Designing an antibody Fv against a RelE/ParE family toxin

The target is a type II toxin-antitoxin system RelE/ParE family toxin.

Target sequence: MTYKLVVSDEVKKQLKKMDKHVGLMLAKDIKKRLDGLNNPRQFGKALTGQYKGLWRYRVGNYRVICDIVDNEMIILALEVGHRKEIYKR

Starting Fv, with VH and VL each numbered sequentially: VH: QVQLVQSGAEVKKPGASVKVSCKASGYRVTISSLHWVRQAPGQGLEWVGWIQFFSGSSFYAQKFRGRVTMTRDTSISTAYMELSRLRSDDTAVYYCARFPTEGFNNEDRDAPWGRGTLVTVSS VL: QAVLTQPPSVSGAPGQRVTISCTGSSSNIGAGSSVHWYQQLPGTAPKLLIYENNNRPSGVPDRFSGSKSGTSASLAITGLQAEDEADYYCQSDDPSLNVDVFGGGTQLTVL

Predicted starting complex, target first:
């Protein structure tokens, strides 16, 4: 039993704002890393505090914030950002 | 700046229910989690649970399971905590709050608390 | 639930240093969870004082500091001032139970 990666509209928007080559490669790397996992929590870090209930994955120099939806068998990517720029104002 | 604006004080009889609201403003509301904490008169802080604003997922402290329900309305950036079958020892100020997240930069660690909603349960 | 143990009260004279301990367990602080501290002035909501063990939010004076070791944490207040008279709470995550936990609170009296 495996989880399917689903990319939110916000992540699609973020990828399109990147340099075209970088965005395409990052999308590929996110899919390679996250799609089809059978134990997604083993490879992620549970977030705390104001992002409690969400999970973070590292994909190269980027962080991907996800919701793991067990009853749908989905990893929902909610946000992507460079390691030092995620959640900047 | 993130602000949390809570509904006004409530007076309830034992056996009733109360629903407290918490309207969030500022950035990142759509994927944040809001925590609920209560404080009975003269007592310490007691964690009630959290709700993930985006998914609607929630998790409650064991003491409150079966009596508390947390929901949200994303269209108005508002979270709710409903506590049923009230008893006198549920009298408390109920806070909503955002908590710090480990490993995030300082601007993301602005952890505001609402001003609290006094719920009084009396005969 | 007061899963983290704090002294019920501490006191100090103006200008002195006080410390407030926060003792947890292997499931929370001892599991590597960060400790946050809150100041609650009378009649107000708690306010974040220290996050991630030893970081101060903007506007918190450097006379407030925190540390963590093993299963315990400590808040230190130097140059004690009358306005520091308040209740102080520690907070940590418990990943094994998927809950957040608070200390029982410490009432600081400035003599």
């Amino acid at each position: 039993m495996t989880y399917k990666l689903v990319v939110s509209d916000e992540v699609k928007k973020q990828l399109k704002k990147m340099d075209k080559h970088v965005g395409l490669m990052l999308a590929k790397d996110i899919k390679k890393r996250l799609d089809g996992l059978n134990n997604p929590r083993q490879f992620g870090k549970a977030l705390t505090g104001q992002y409690k209930g969400l999970w973070r994955y590292r994909v190269g120099n980027y962080r991907v914030i996800c919701d793991i939806v067990d009853n749908e068998m989905i990893i929902l990517a909610l946000e992507v950002g460079h390691r030092k720029e995620i959640y900047k104002r | 700046q993130v602000q949390l604006v809570q509904s006004g004080a409530e007076v309830k009889k034992p056996g009733a229910s109360v629903k407290v609201s918490c309207k969030a403003s500022g950035y990142r509301v759509t994927i944040s989690s809001l925590h609920w904490v209560r404080q009975a008169p003269g007592q310490g802080l007691e964690w009630v649970g959290w709700i993930q604003f985006f998914s609607g997922s929630s998790f409650y402290a064991q003491k409150f399971r079966g009596r508390v329900t947390m929901t949200r309305d994303t269209s108005i950036s508002t979270a709710y905590m409903e506590l049923s079958r009230l008893r006198s020892d549920d009298t408390a100020v109920y806070y909503c709050a955002r908590f710090p997240t480990e490993g995030f930069n300082n601007e993301d660690r602005d952890a505001p608390w609402g001003r609290g909603t006094l719920v009084t349960v009396s005969s | 639930q007061a899963v983290l143990t704090q002294p019920p009260s501490v006191s100090g004279a103006p200008g002195q240093r006080v410390t407030i301990s926060c003792t947890g367990s292997s499931s929370n602080i001892g599991a590597g969870s960060s400790v946050h501290w809150y100041q609650q002035l009378p009649g107000t909501a708690p306010k974040l004082l220290i996050y991630e063990n030893n970081n101060r939010p903007s506007g918190v004076p450097d006379r407030f500091s925190g540390s963590k070791s093993g299963t315990s944490a400590s808040l230190a207040i130097t140059g004690l001032q009358a306005e520091d008279e308040a209740d102080y709470y520690c907070q940590s995550d418990d990943p094994s139970l998927n809950v957040d936990v608070f200390g029982g609170g410490t009432q600081l009296t400035v003599l």

Every structure and effect on binding described here comes from computation, not experiment.

1. Is the VH T101G variant predicted to bind more strongly than the starting design? Yes, and it becomes the running best. In CDR-H3, threonine packs against target T48 and Y51 and hydrogen-bonds to the backbone of T48 and Q50; glycine only bonds to Q50 through its own backbone. Its neighbors rearrange: VH E102 forms a salt bridge with target R56, the VH G103 backbone bonds to the same arginine, and VH F104 leaves target L47 and Y51 for E79. Removing the side chain probably lets the loop settle into a better shape.

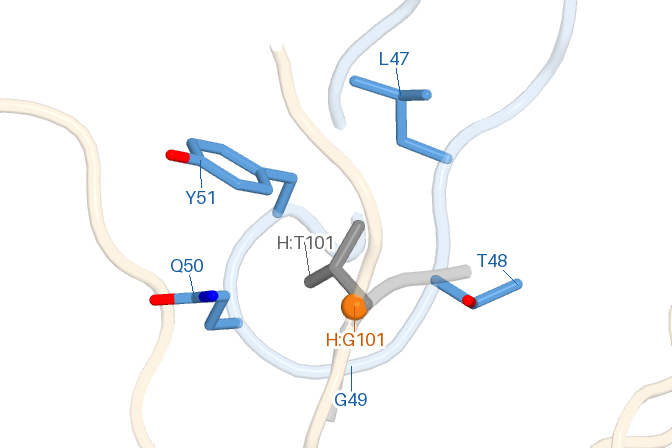
VH T101G beside target T48, Q50 and Y51, with the old side chain gray, the new residue orange and target residues blue. These views use one predicted model apiece and draw its polar contacts as dashes; the text goes by what most predictions agree on, which may be fewer bonds.

2. Which way does predicted affinity move with VH G101V? Sharply downward. Valine rests against target Q50 and Y51, but the backbone bond to Q50 goes, the pose shifts, and the loop loses its links to target R56 and E79. A branched side chain seems incompatible with the shape glycine allows.

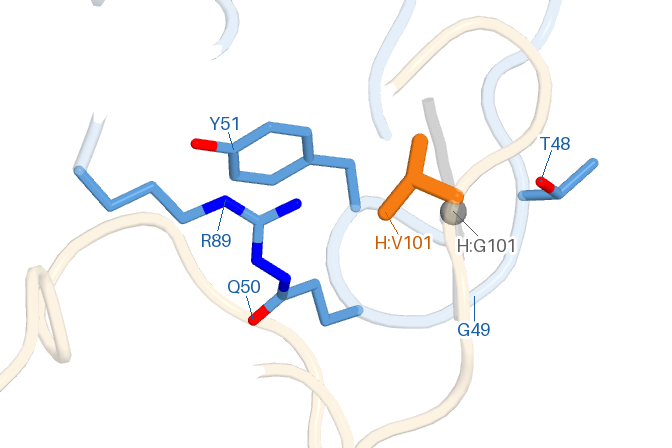
VH G101V with target T48, G49, Q50 and Y51.

3. Good or bad for predicted binding: VH W50R/G101Y? Very bad. In the running best, the tryptophan lies against target K52 and G53, and the glycine bonds to target Q50. The variant cannot be placed reliably, so its contacts are unknown. Arginine might repel the lysine and tyrosine might crowd the loop, but neither mutation can be singled out.

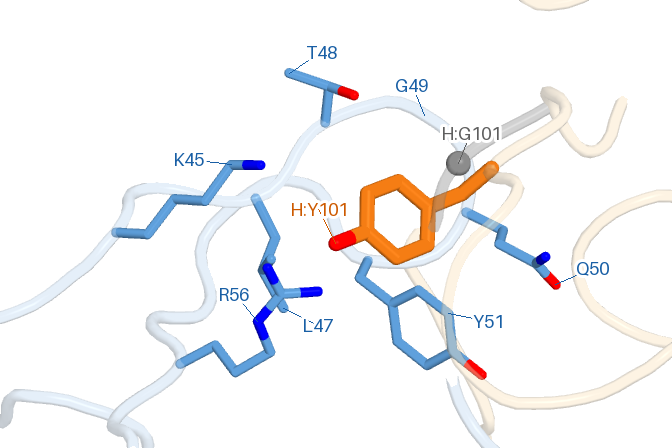
VH G101Y, laid onto the earlier design's pose, near target T48, Q50, Y51 and R56.

4. Briefly: VH N105S and binding? Essentially no predicted effect, so the running best stands. Asparagine only grazes target I86, whereas serine meets target K84, and the VH F104 backbone gains a bond to target R63. These additions bring no clear benefit.

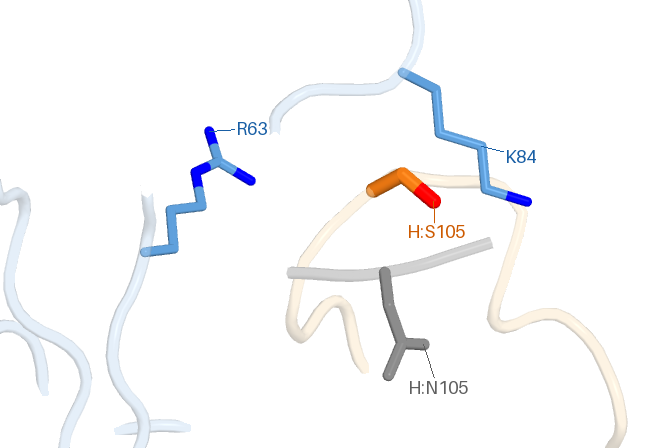
VH N105S near target R63 and K84, with the old binder laid onto the new pose.

5. Is predicted binding better after VH I31V, or not? It is worse. This CDR-H1 isoleucine touches target Y51, L78 and E79. Valine, one carbon smaller, no longer reaches E79, and the salt bridge from VH E102 to target R56 also disappears. The site appears to prefer the fuller hydrophobic side chain.

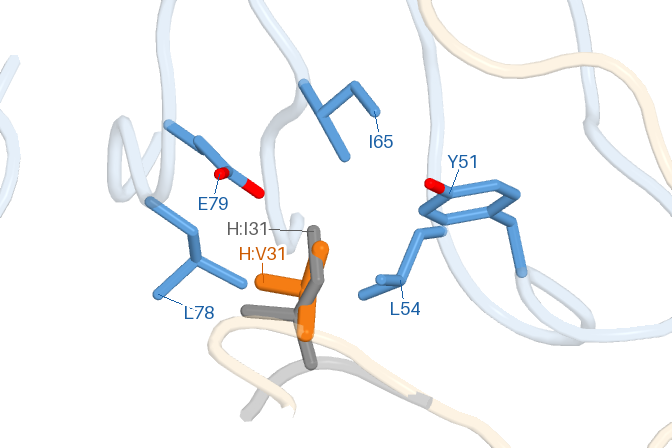
VH I31V among target Y51, I65, L78 and E79.

6. How should VH Q52M/VL E52Q rank against the running best in predicted binding? Far below it. Methionine keeps the glutamine's contact with target L54 and adds D67, while VL position 52 has no consistent contact before or after. Polar contacts appear elsewhere, including a salt bridge from VH R28 to target E10, but VH G101 loses its bond to target Q50. The cost cannot be assigned to either mutation alone.

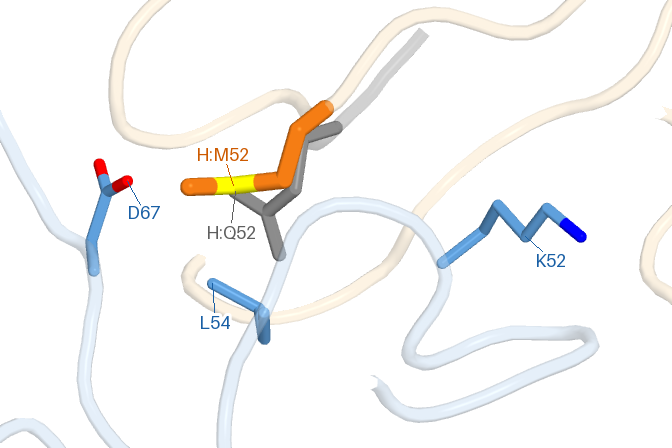
VH Q52M with target K52, L54 and D67.

7. Is the VH S55Y variant a stronger binder than the running best? No, it is predicted to be weaker. The CDR-H2 serine only brushes target D67, whereas tyrosine lies against the hydrophobic target residues V69 and L76. Further contacts form elsewhere, so the contacts do not explain the decline.

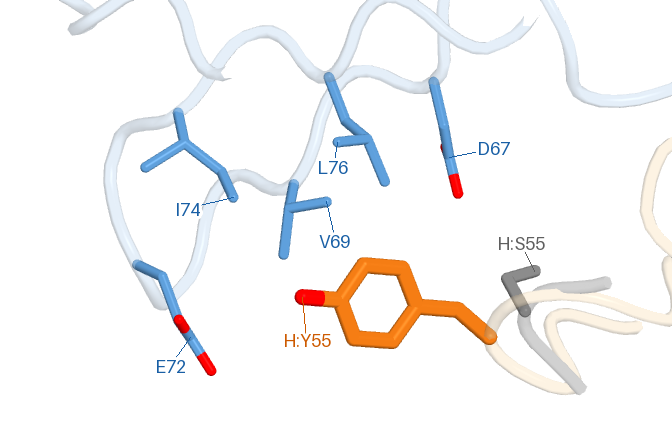
VH S55Y near target D67, V69 and L76.

8. Where does computed affinity go with VH E102D? Steeply downward. The charge is conserved, but the salt bridge switches from target R56 to K45, and VH G101 loses its bond to target Q50. Glutamate's extra length may let it reach the arginine without disturbing the loop.

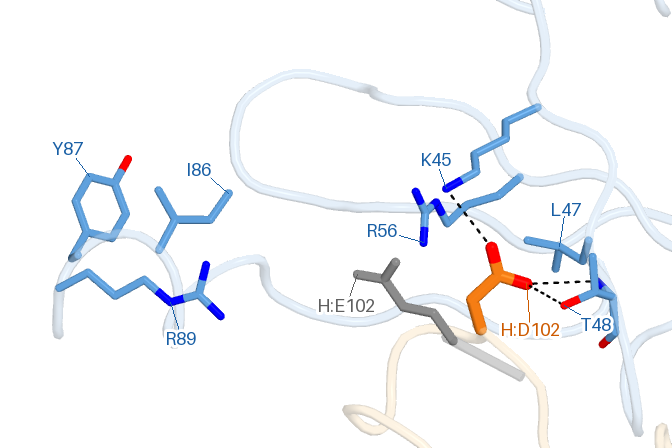
VH E102D with target K45, T48 and R56.

9. Good or bad for modelled binding: VH G101V/R109Y? Bad. Valine again presses against target Q50 and Y51, the pose shifts, and the links to target R56 vanish. VH position 109 hardly meets target Q50 as either residue. The decline is smaller than with valine alone, suggesting that tyrosine compensates in part, though its own contacts do not show how.

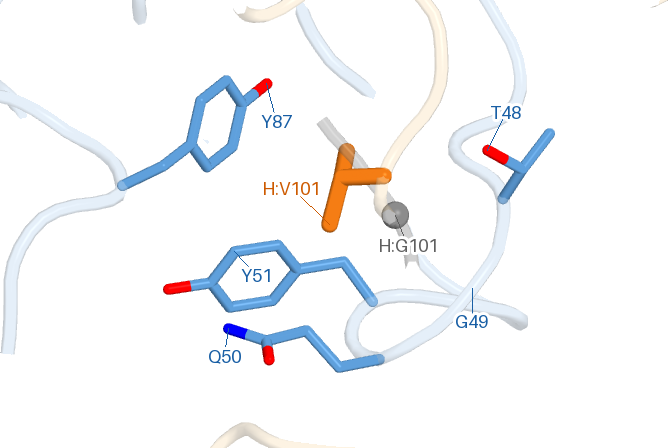
VH G101V beside target T48, Q50, Y51 and Y87.

10. In short, what does VH S33A/E102D do to predicted binding? It impairs it. Alanine keeps the backbone pairing with target Q50 but lacks serine's hydroxyl for bonding to the target K52 backbone, a role VH Q52 takes up. Aspartate again trades target R56 for K45, and VH G101 loses its bond to target Q50. The pair costs less than aspartate alone, but alanine by itself is untested.

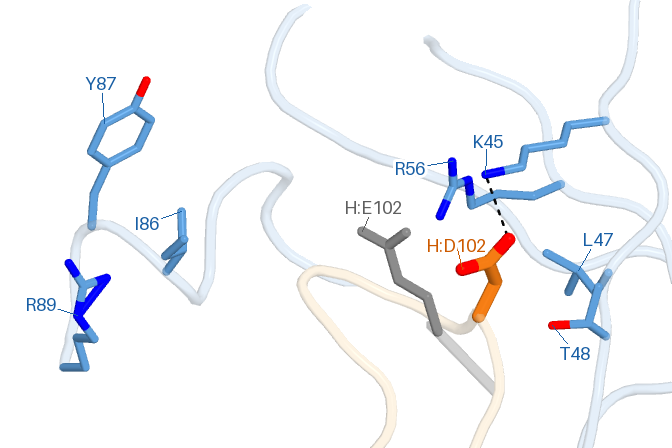
VH E102D near target K45, L47, T48 and R56.

11. Is binding expected to be better after VH Q52I/G101S, or not? Much worse. Isoleucine adds target G53 to the existing L54 contact. Serine bonds to the target T48 backbone and touches Y51, much as the original threonine does, and the loop lets go of target R56 and E79. This fits a preference for glycine, although the isoleucine may share the blame.

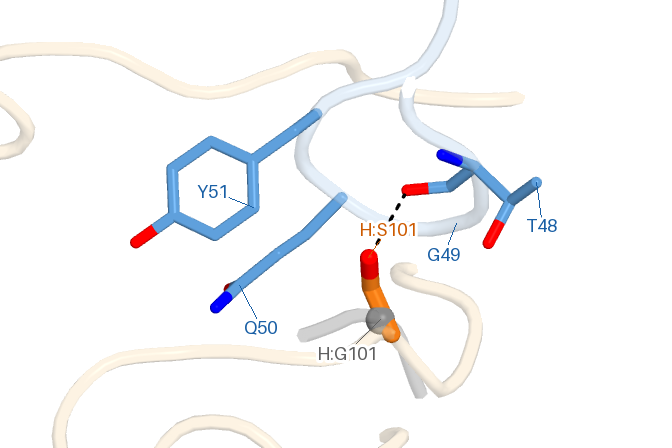
VH G101S with target T48, G49, Q50 and Y51.

12. Where does VH E102R rank against the running best in predicted binding? Below it. The salt bridge with target R56 gives way to glancing contact with target L47 and Y51. Reversing the charge costs less than shortening the side chain to aspartate, so charge alone is not the explanation. What both mutations remove, the specific pairing with target R56, probably matters.

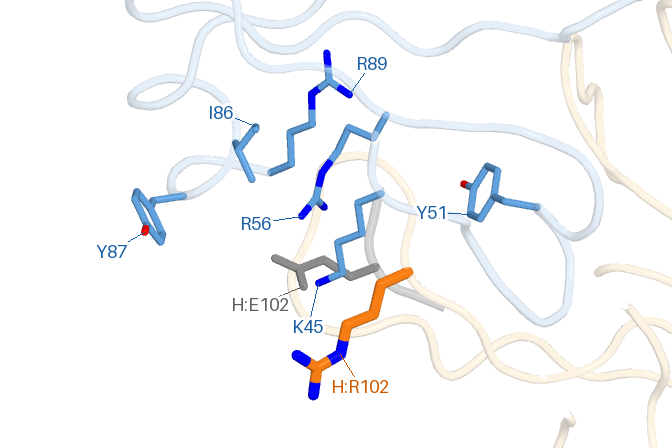
VH E102R near target K45, Y51 and R56.

13. Is the VL N98W variant predicted to bind more strongly than the running best? No, far more weakly. Both residues at this CDR-L3 position only skim target K52. Elsewhere, VH F104 gains a backbone bond to target R63 and VH G101 loses its bond to target Q50. The bulky ring may disturb CDR-H3 indirectly, but the local contacts do not account for so large a drop.

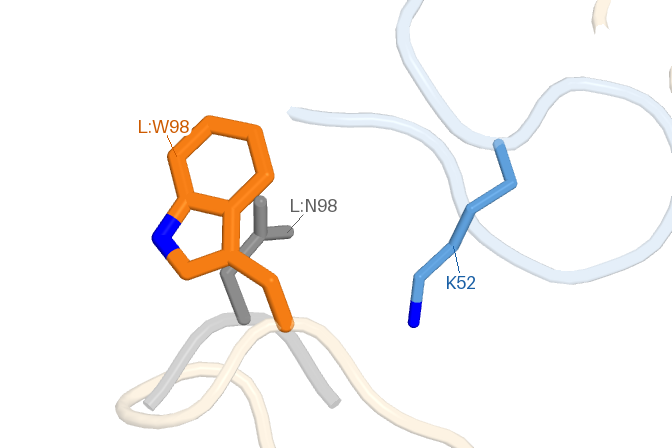
VL N98W beside target K52.

14. Which direction does modelled affinity take with VH N105H/E107M? Downward. Histidine extends asparagine's faint contact with target I86 to R63 and E85, all still marginal, while methionine gives up glutamate's light touch on target Q50. VH D108 engages target Q50 and Y51, but the VH G101 bond to target Q50 is lost. The effects of the mutations cannot be separated.

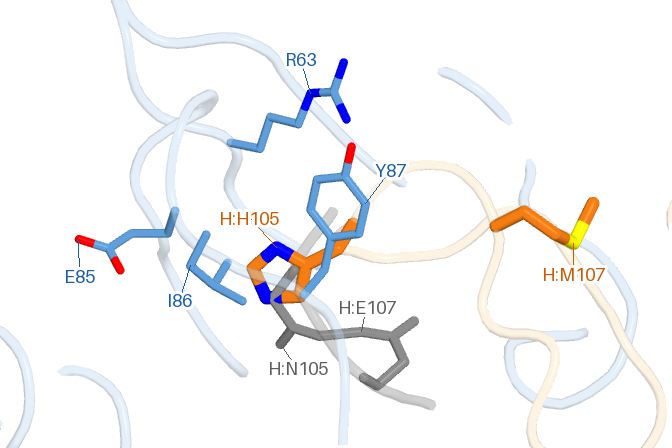
VH N105H/E107M with target R63, E85 and I86, the old binder laid onto the new pose.

15. Good or bad for predicted binding: VH E107Y? Bad. Glutamate scarcely reaches target Q50, and tyrosine finds no lasting partner. VH I31 also parts from target L78, and VH G101 loses its bond to target Q50. The glutamate may help by supporting the loop's shape.

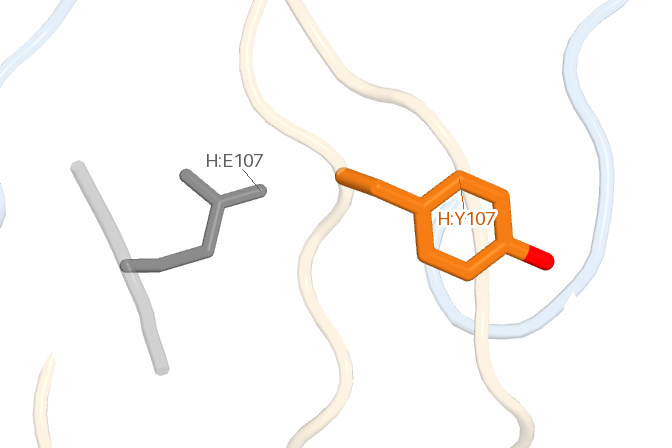
VH E107Y, with the old binder laid onto the new pose and no target residue close enough to draw.

16. Briefly: VH S32K and binding? The mutation is predicted to improve it, and joins VH T101G in the running best. The CDR-H1 serine makes only slight contact with target Q50. Lysine hydrogen-bonds to that glutamine and packs against both it and target Y51, with no contacts lost elsewhere. Its long carbon chain and polar tip seem well matched to an aromatic ring beside an amide.

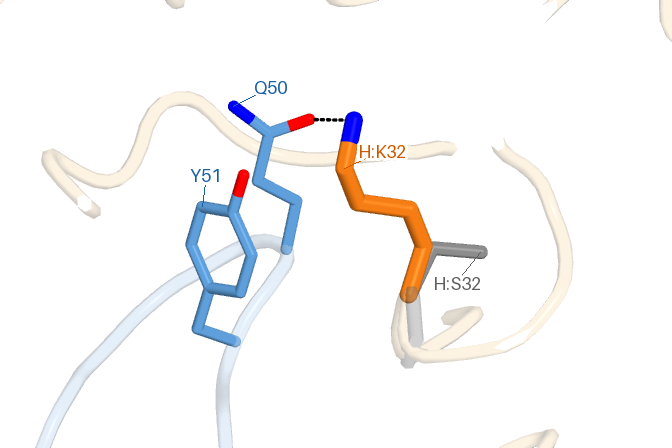
VH S32K with target Q50 and Y51.

17. Is predicted binding better after VH R98L/N105S, or not? Better, yes, and both mutations are kept. Leucine packs against target Q50, which arginine only grazes in the running best. Serine exchanges faint contacts with target R63, H82, R83 and I86 for packing against E85. VH K32 gains a bond to target Y51, and the backbones of VH F99 and D110 gain bonds to target Q50 as VH G101 loses its own, so that bond is not indispensable. The neutral result for VH N105S in variant 4 points toward leucine, but the background differs and leucine is never tested alone.

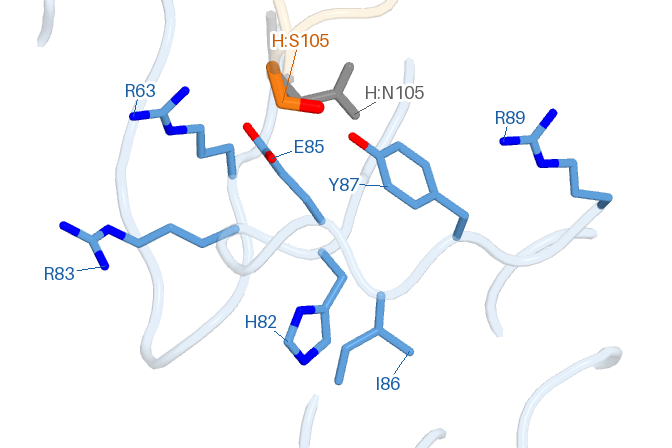
VH N105S near target R63, H82, R83, E85 and I86.

The best design overall carries VH S32K/R98L/T101G/N105S. It is predicted to bind far better than the starting Fv, and its interface is modelled with confidence.

Final sequence: VH: QVQLVQSGAEVKKPGASVKVSCKASGYRVTIKSLHWVRQAPGQGLEWVGWIQFFSGSSFYAQKFRGRVTMTRDTSISTAYMELSRLRSDDTAVYYCALFPGEGFSNEDRDAPWGRGTLVTVSS VL: QAVLTQPPSVSGAPGQRVTISCTGSSSNIGAGSSVHWYQQLPGTAPKLLIYENNNRPSGVPDRFSGSKSGTSASLAITGLQAEDEADYYCQSDDPSLNVDVFGGGTQLTVL

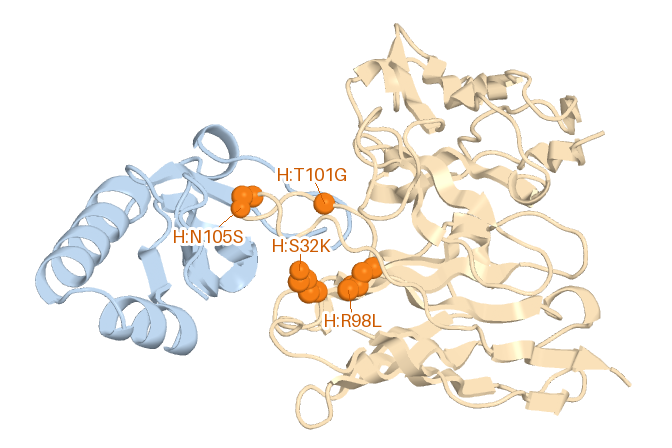
The whole final complex, with the target pale blue, the binder pale orange and side chains that differ from the start as orange spheres.

The predictions favor a binder that surrounds the target loop from T48 to L54. Target Q50 and Y51 suit a long hydrogen-bond donor at VH 32, supported by the backbones of VH S33, F99, D108 and D110 and probably by a hydrophobic side chain at VH 98. Target K52 is held by the rings of VH H35 and W50 and the negative charge of VL D93. Hydrophobic VH I31, F54 and F104 cover the target strands around I65, L76, L78 and V80, with isoleucine preferred to valine at VH 31.

In CDR-H3, the predictions favor glycine at VH 101 and glutamate at VH 102, which pairs with target R56 and R63 in the final model. They argue against adding a side chain at VH 101, shortening or reversing the acid at VH 102, and placing large aromatics at the lightly contacting positions VH 55, VH 107 and VL 98.